Minibinder edits against a 4Fe-4S ferredoxin-type protein

The binder covered a surface made mostly of loops on a 4Fe-4S ferredoxin-type domain-containing protein from Actinomycetota. A cysteine-rich stretch ran through the site, flanked by a proline and valine on one side and a tryptophan on the other. All structures and binding changes described here are computed predictions, not experimental observations.

Target sequence: MAKKKIVLHFPEESIDKPITYHLVKDYGLIPNILRAKIDENEGTLVMDLEGPKEKIDEAIEFLKEQHVTVQEAIKDIVVDRDICVDCGSCVGVCRPGALSINVDDWTLVFDQEACIFCRLCIDTCPVRAIKLMF

Starting binder, 85 residues: GNRKAYLRRRAKEIIENELKIFARENGLPPSYVIRRFKIDIKELERQLERQVDKILRRHPRLNLELIIEIIIFRIRLYLRIRRRA

The starting binder met this surface with its third and fourth helices and the loop between them. Helix 3 lay mainly along target residues Arg81 to Asp86, while helix 4 ran from the target's Pro126 across Cys87 to Trp106. Each round applied one or more binder edits to the current lead, the best design so far.

Round 1 made the edit Leu62Tyr, and the calculation disfavored it. The binder's loop leucine had only grazed target Val127, and the variant had no reliable pose. A larger, more polar ring may have fitted poorly, but so faint a contact explains little.

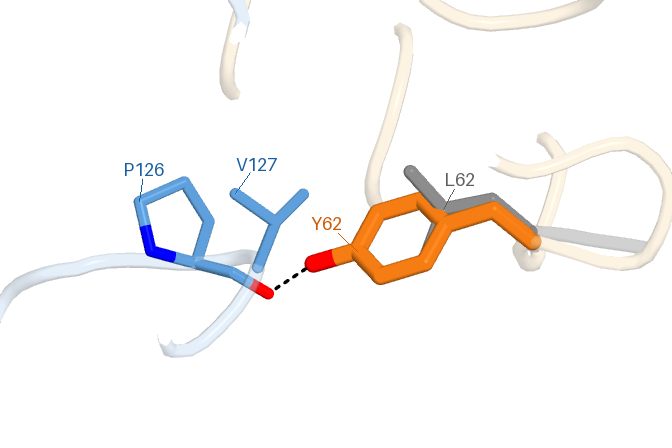
Leu62Tyr near target Pro126 and Val127, with the old side chain gray, the new one orange and target residues blue. In every panel, a dashed line is a polar contact in that particular model; the description keeps to bonds found in a majority of the models.

In round 2, Lys54Glu + Phe73Met gave a predicted loss. The helix 3 lysine had rested on target Val85 and formed a salt bridge with Asp86, while the helix 4 phenylalanine lay against target Ser89. No dependable pose emerged. Putting an acid beside Asp86 was a plausible cause, though the edits were not separated.

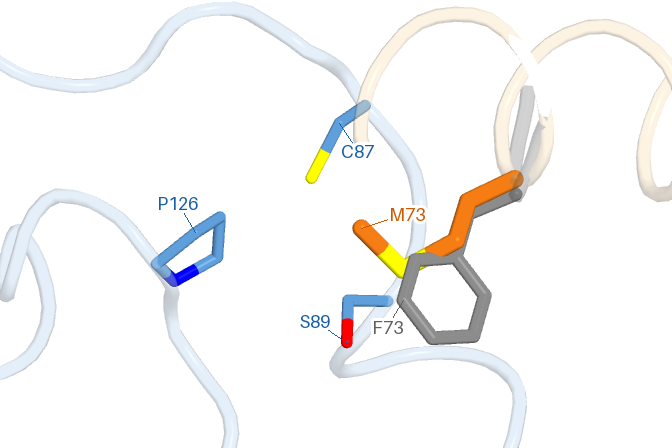
Phe73Met with target Cys87, Ser89 and Pro126.

Round 3 combined Gln51Arg + Arg58Lys + His59Tyr + Phe73Leu, for a large predicted loss. Binder Gln51, Arg58 and His59 had all hydrogen-bonded to the target backbone: Gln51 at Val85, Arg58 at Arg81 and Cys84, and His59 at Ile83. Such bonds depend on precise geometry, but with the variant's placement uncertain, no single edit could be blamed.

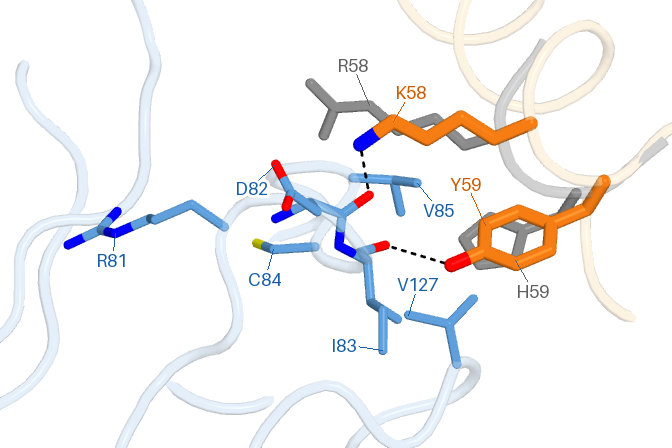
Arg58Lys and His59Tyr with target Arg81 to Val85 and Val127.

Lys54Glu + Ile70Val, in round 4, was strongly disfavored by the calculation. Besides reversing the charge facing target Asp86, it shortened a helix 4 side chain that had covered target Cys87 and Pro126. Thinner nonpolar packing may have compounded the repulsion, although there was no trustworthy pose to check.

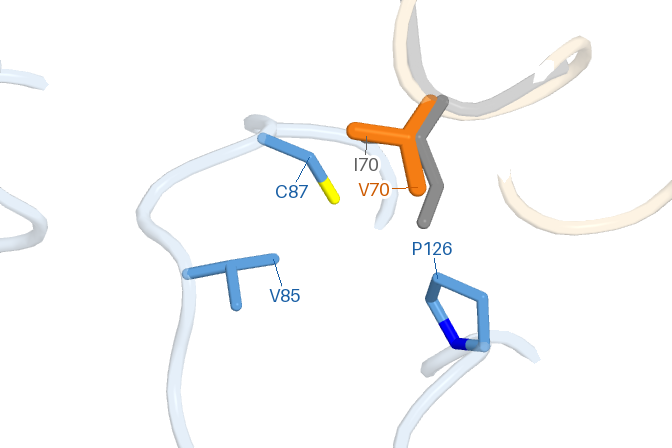
Ile70Val with target Val85, Cys87 and Pro126.

Round 5 tried Gln47Met, which left predicted binding essentially unchanged. The helix 3 methionine still leaned on target Trp106 but gave up the glutamine's hydrogen bond to it. Meanwhile binder Arg74 gained hydrogen bonds to the backbone of target Asp86 and Trp106, perhaps compensating. The edit was not kept.

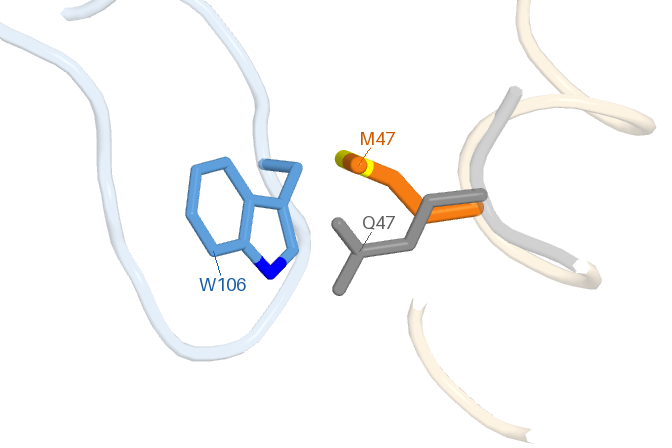
Gln47Met beside target Trp106.

Round 6 paired Lys54Glu + Leu66Asn and produced a predicted loss. The salt bridge partner of target Asp86 again became an acid, and a helix 4 leucine lying on target Pro126 became polar. Either change could have contributed to the poorly defined pose.

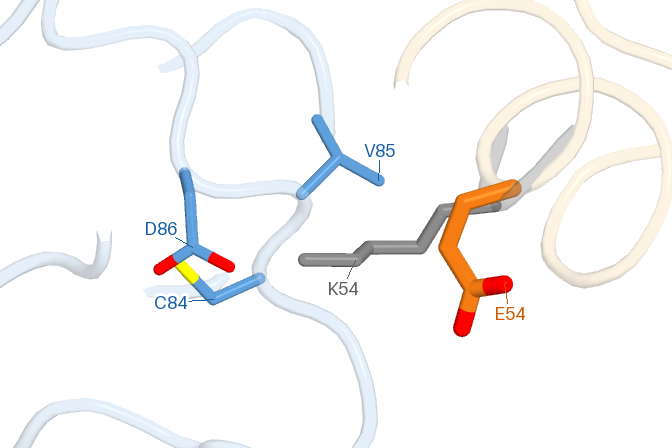
Lys54Glu with target Cys84, Val85 and Asp86.

Gly1Ala + Glu18Gln + Glu49Asp + His59Tyr brought a large predicted loss in round 7, and the variant could not be placed with confidence. Only the loop histidine had made steady contact, bonding to the backbone of target Ile83 and nestling against Ile83 and Val127. That made the longer tyrosine the likeliest cause, though the other edits could have affected the fold.

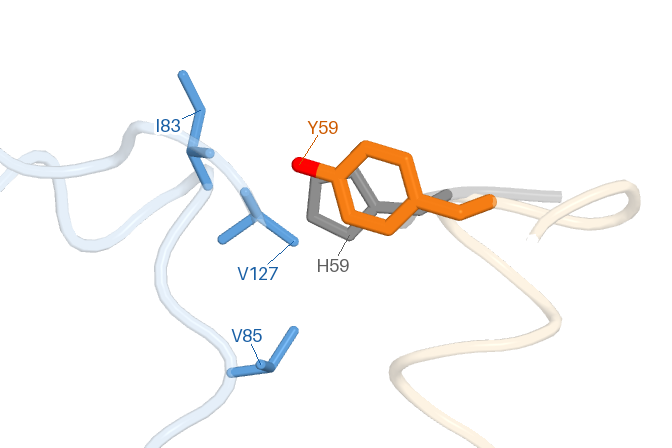
His59Tyr with target Ile83, Val85 and Val127.

Round 8 tested Ile81Tyr, with no clear predicted change. Near the end of helix 4, the tyrosine contacted target Val103 and Trp106 just as the isoleucine had. This position apparently had room for a ring without profiting from it, and the current lead stayed.

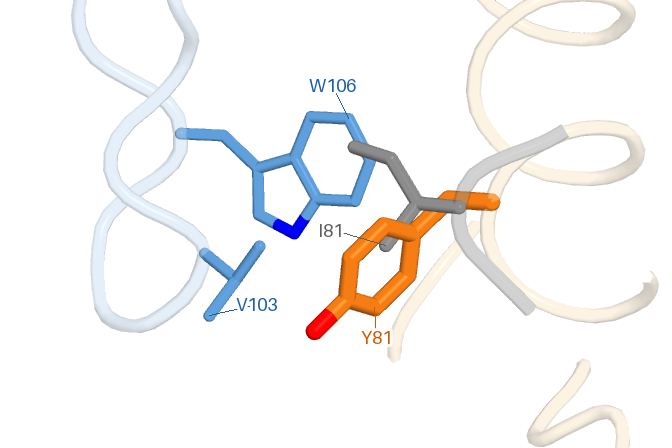
Ile81Tyr with target Val103 and Trp106.

The calculation disfavored round 9's Gln51Trp + Arg58Tyr + His59Arg + Arg74Trp. All the binder residues that hydrogen-bonded to the target's backbone between Arg81 and Val85 were replaced, as was the helix 4 arginine lying on target Trp106. The bulky rings may have crowded the interface, but no firm pose was available to show it.

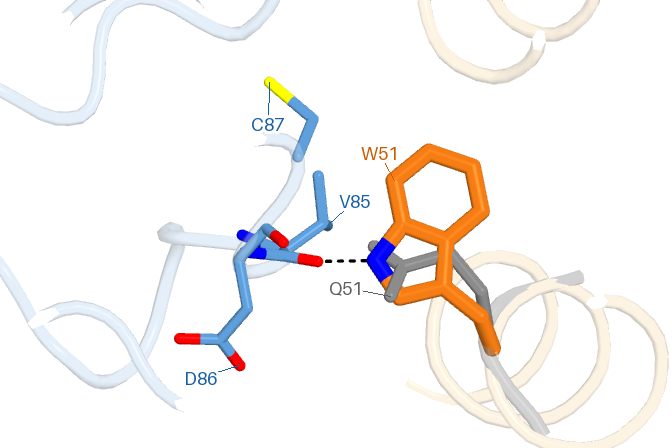
Gln51Trp with target Val85, Asp86 and Cys87.

In round 10, Arg74Asn + Ile81Val led to a large predicted loss and an uncertain pose. Both original side chains had touched target Trp106, and the isoleucine also reached Val103. Shortening them together probably left the tryptophan less well covered.

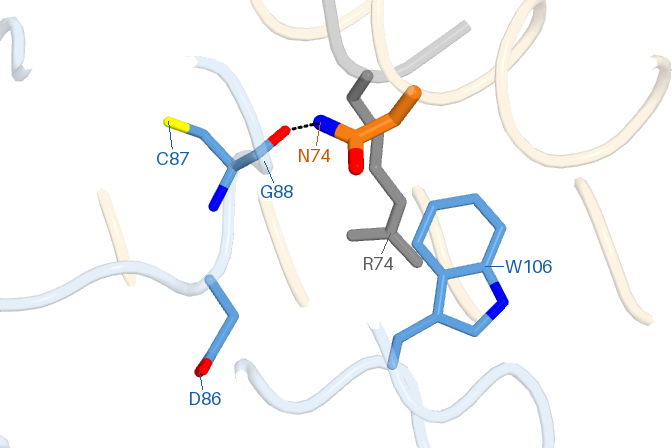
Arg74Asn with target Asp86, Cys87, Gly88 and Trp106.

Round 11 introduced Arg58His + His59Ser + Leu66Val + Arg74Tyr, which the calculation strongly disfavored. The first three edits shortened side chains that had reached the target's Arg81 to Cys84 stretch, Val127 and Pro126, while the fourth changed a partner of target Trp106. Lost reach is a reasonable guess, since the variant had no credible pose of its own.

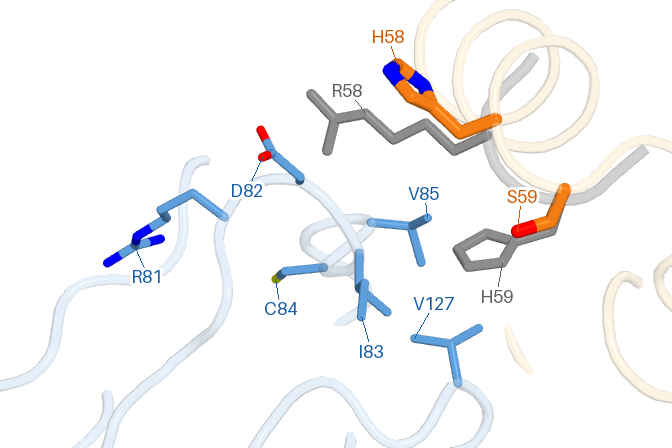
Arg58His and His59Ser with target Arg81 to Val85 and Val127, the variant overlaid on the earlier design's pose.

For Lys54Tyr + Phe73Leu + Leu77Ile + Tyr78Phe in round 12, the predicted loss was large. The tyrosine removed the charge paired with target Asp86. The helix 4 edits were milder, but altered side chains lying on target Gly88, Ser89, Ile101 and Trp106. Without a settled pose, their effects could not be disentangled.

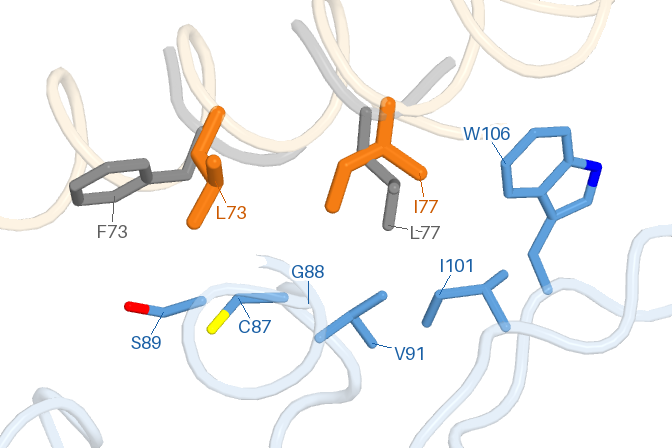
Leu77Ile and Phe73Leu with target Cys87, Gly88, Ser89, Val91, Ile101 and Trp106.

Round 13, Gln47Ile + Arg58Glu + Ile70Arg + Arg80Val, was heavily disfavored by the calculation and gave no reliable pose. Glutamate could not donate the arginine's hydrogen bonds to the target backbone and may have repelled target Asp82. Binder position 70 also brought a charge to the nonpolar target Cys87 and Pro126. Position 47 lost its ability to bond to target Trp106, whereas binder Arg80 had made no steady contact.

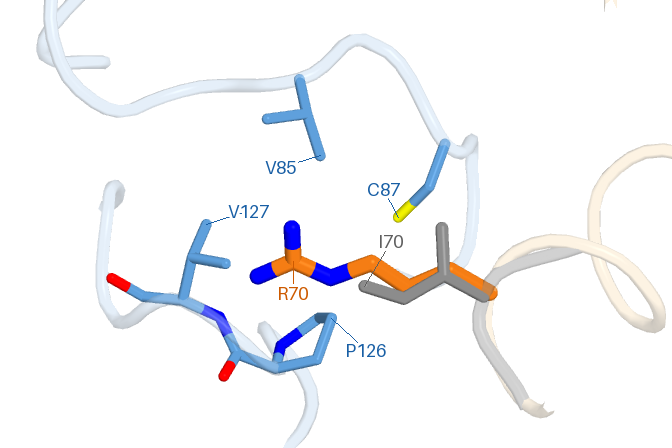
Ile70Arg with target Val85, Cys87, Pro126 and Val127, the variant overlaid on the earlier design's pose.

Round 14 made the edit Arg58Lys, a predicted gain that became the current lead. Like the arginine, the lysine hydrogen-bonded to the backbone of target Arg81 and Cys84 and lay against Asp82. The unchanged contacts did not explain the gain, though a compact amine may suit those carbonyls better. Round 3's loss therefore probably came from its other edits.

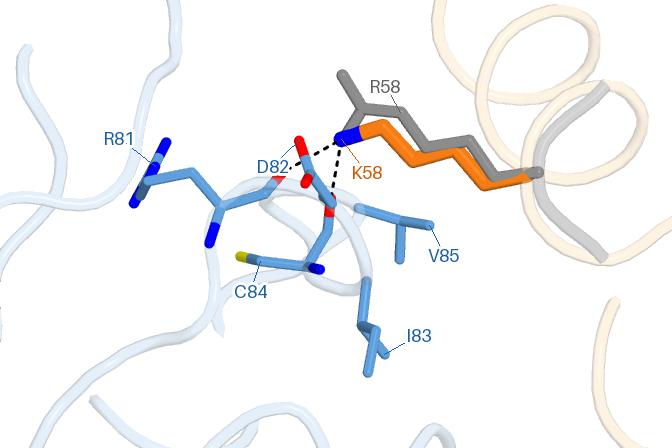
Arg58Lys with target Arg81 to Val85.

In round 15, Gln51Ala + Lys54His + His59Tyr + Tyr78Asp resulted in a large predicted loss. The edits changed the binder's polar links to target Val85, Asp86 and Ile83, and replaced a ring on target Trp106 with an acid. The pose was unresolved, but His59Tyr had now appeared in three large predicted losses.

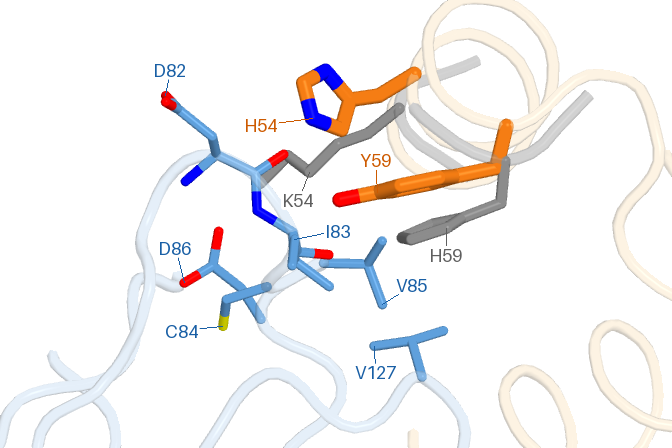
His59Tyr and Lys54His with target Asp82 to Asp86 and Val127, the variant overlaid on the earlier design's pose.

Round 16 joined Gln51Met + Leu77Val and was favored by the calculation, so both were carried forward. The methionine traded a hydrogen bond to the backbone of target Val85 for packing on Cys87. The valine sat on target Gly88, whereas the leucine in the preceding lead had touched Trp106. Binder Ile70 and Arg74 also gained contact with target Cys87, and binder Gln47 with Trp106. The pair may have let the helices close more snugly around the cysteine.

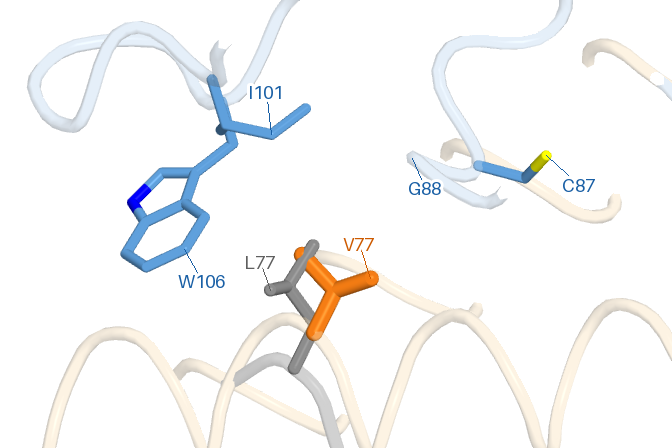
Leu77Val with target Cys87, Gly88, Ile101 and Trp106.

Lys58Arg + Leu62Phe + Phe73Met + Arg74Met came out about even in the round 17 calculation and was not adopted. The arginine kept the backbone bonds but left target Asp82. Binder Phe62 settled on target Val127, Met73 on Pro126, and Met74 on Cys87 and Trp106. Elsewhere, binder Met51 reached target Val85 and Val77 reached Trp106, while Ile70 lost Cys87. The added packing may have offset the return to arginine.

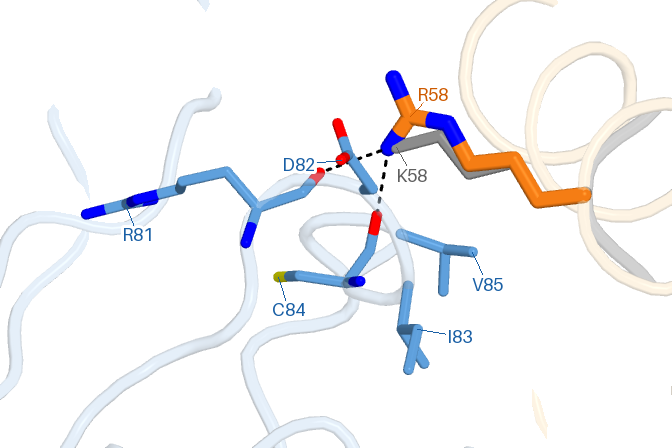
Lys58Arg with target Arg81 to Val85.

Round 18 applied Glu13Thr + Arg61His + Ile70Leu + Phe73Ile, a predicted gain that became the current lead. Binder positions 13 and 61 made no steady contact before or after. The leucine kept target Cys87 and Pro126 and added Val85, and the isoleucine packed against target Cys87 and Ser89, which the phenylalanine had only brushed. Closer aliphatic packing was the likely benefit, though no edit was tested alone.

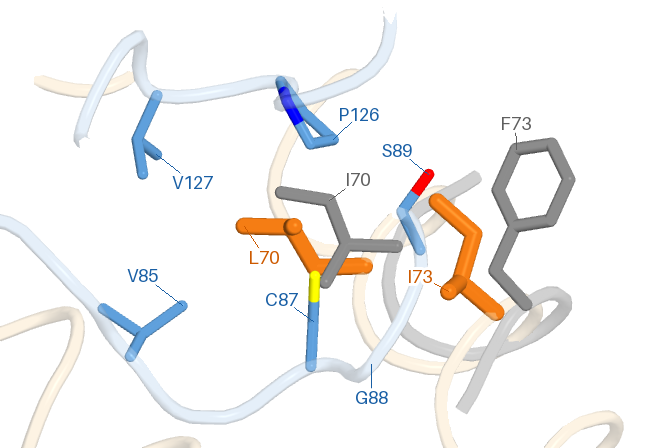
Ile70Leu and Phe73Ile with target Val85, Cys87, Gly88, Ser89, Pro126 and Val127.

In round 19, Ile73Phe + Ile81Thr caused a large predicted loss. The phenylalanine touched target Ser89 and Pro126 but not Cys87. The threonine gave up target Ile101 and Trp106 and only skimmed Val103. Binder Arg74 gained a backbone-to-backbone hydrogen bond with target Cys87, and binder Val77 reached Ile101, but these apparently could not replace the lost nonpolar packing.

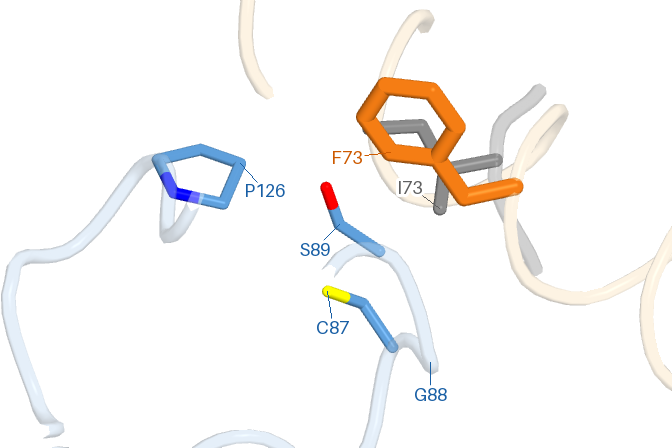
Ile73Phe with target Cys87, Gly88, Ser89 and Pro126.

The best design overall came from round 18 and carried Glu13Thr + Gln51Met + Arg58Lys + Arg61His + Ile70Leu + Phe73Ile + Leu77Val. It had a confidently modelled interface and a large predicted gain over the start.

Final binder: GNRKAYLRRRAKTIIENELKIFARENGLPPSYVIRRFKIDIKELERQLERMVDKILRKHPHLNLELIIELIIIRIRVYLRIRRRA

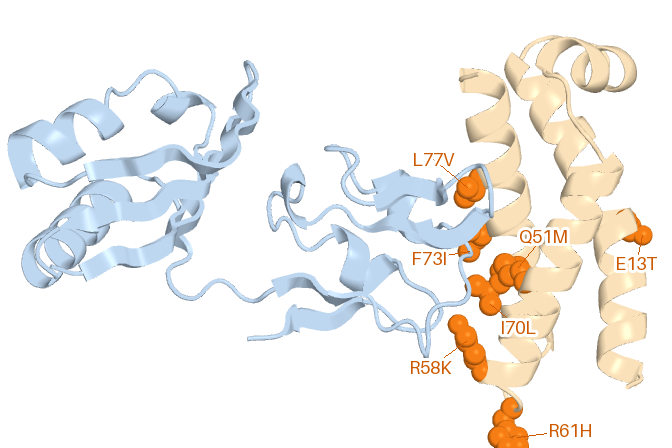
The whole final complex, with the target pale blue, the binder pale orange and side chains that differ from the start as orange spheres.

Along the target's Arg81 to Asp86 loop, the predictions favored well-placed polar side chains: binder Lys58 and His59 bonding to the backbone, and Lys54 pairing with Asp86, with Ile55 resting on Val85. Only Lys58 was shown to be a predicted gain on its own. Every variant that changed binder position 54 or 59 was disfavored, although always alongside other edits.

Around target Cys87, the predictions favored aliphatic packing from binder Met51, Leu70 and Ile73, with the small Val77 over target Gly88. Target Trp106 was covered by binder Gln47, Arg74, Tyr78 and Ile81, and methionine at 47 or tyrosine at 81 was tolerated without predicted benefit. With the caution that most edits came in groups, the predictions argued against acids at binder positions 54 and 58, tyrosine at 59 or 62, a charge at 70, and shortened side chains at 74 and 81.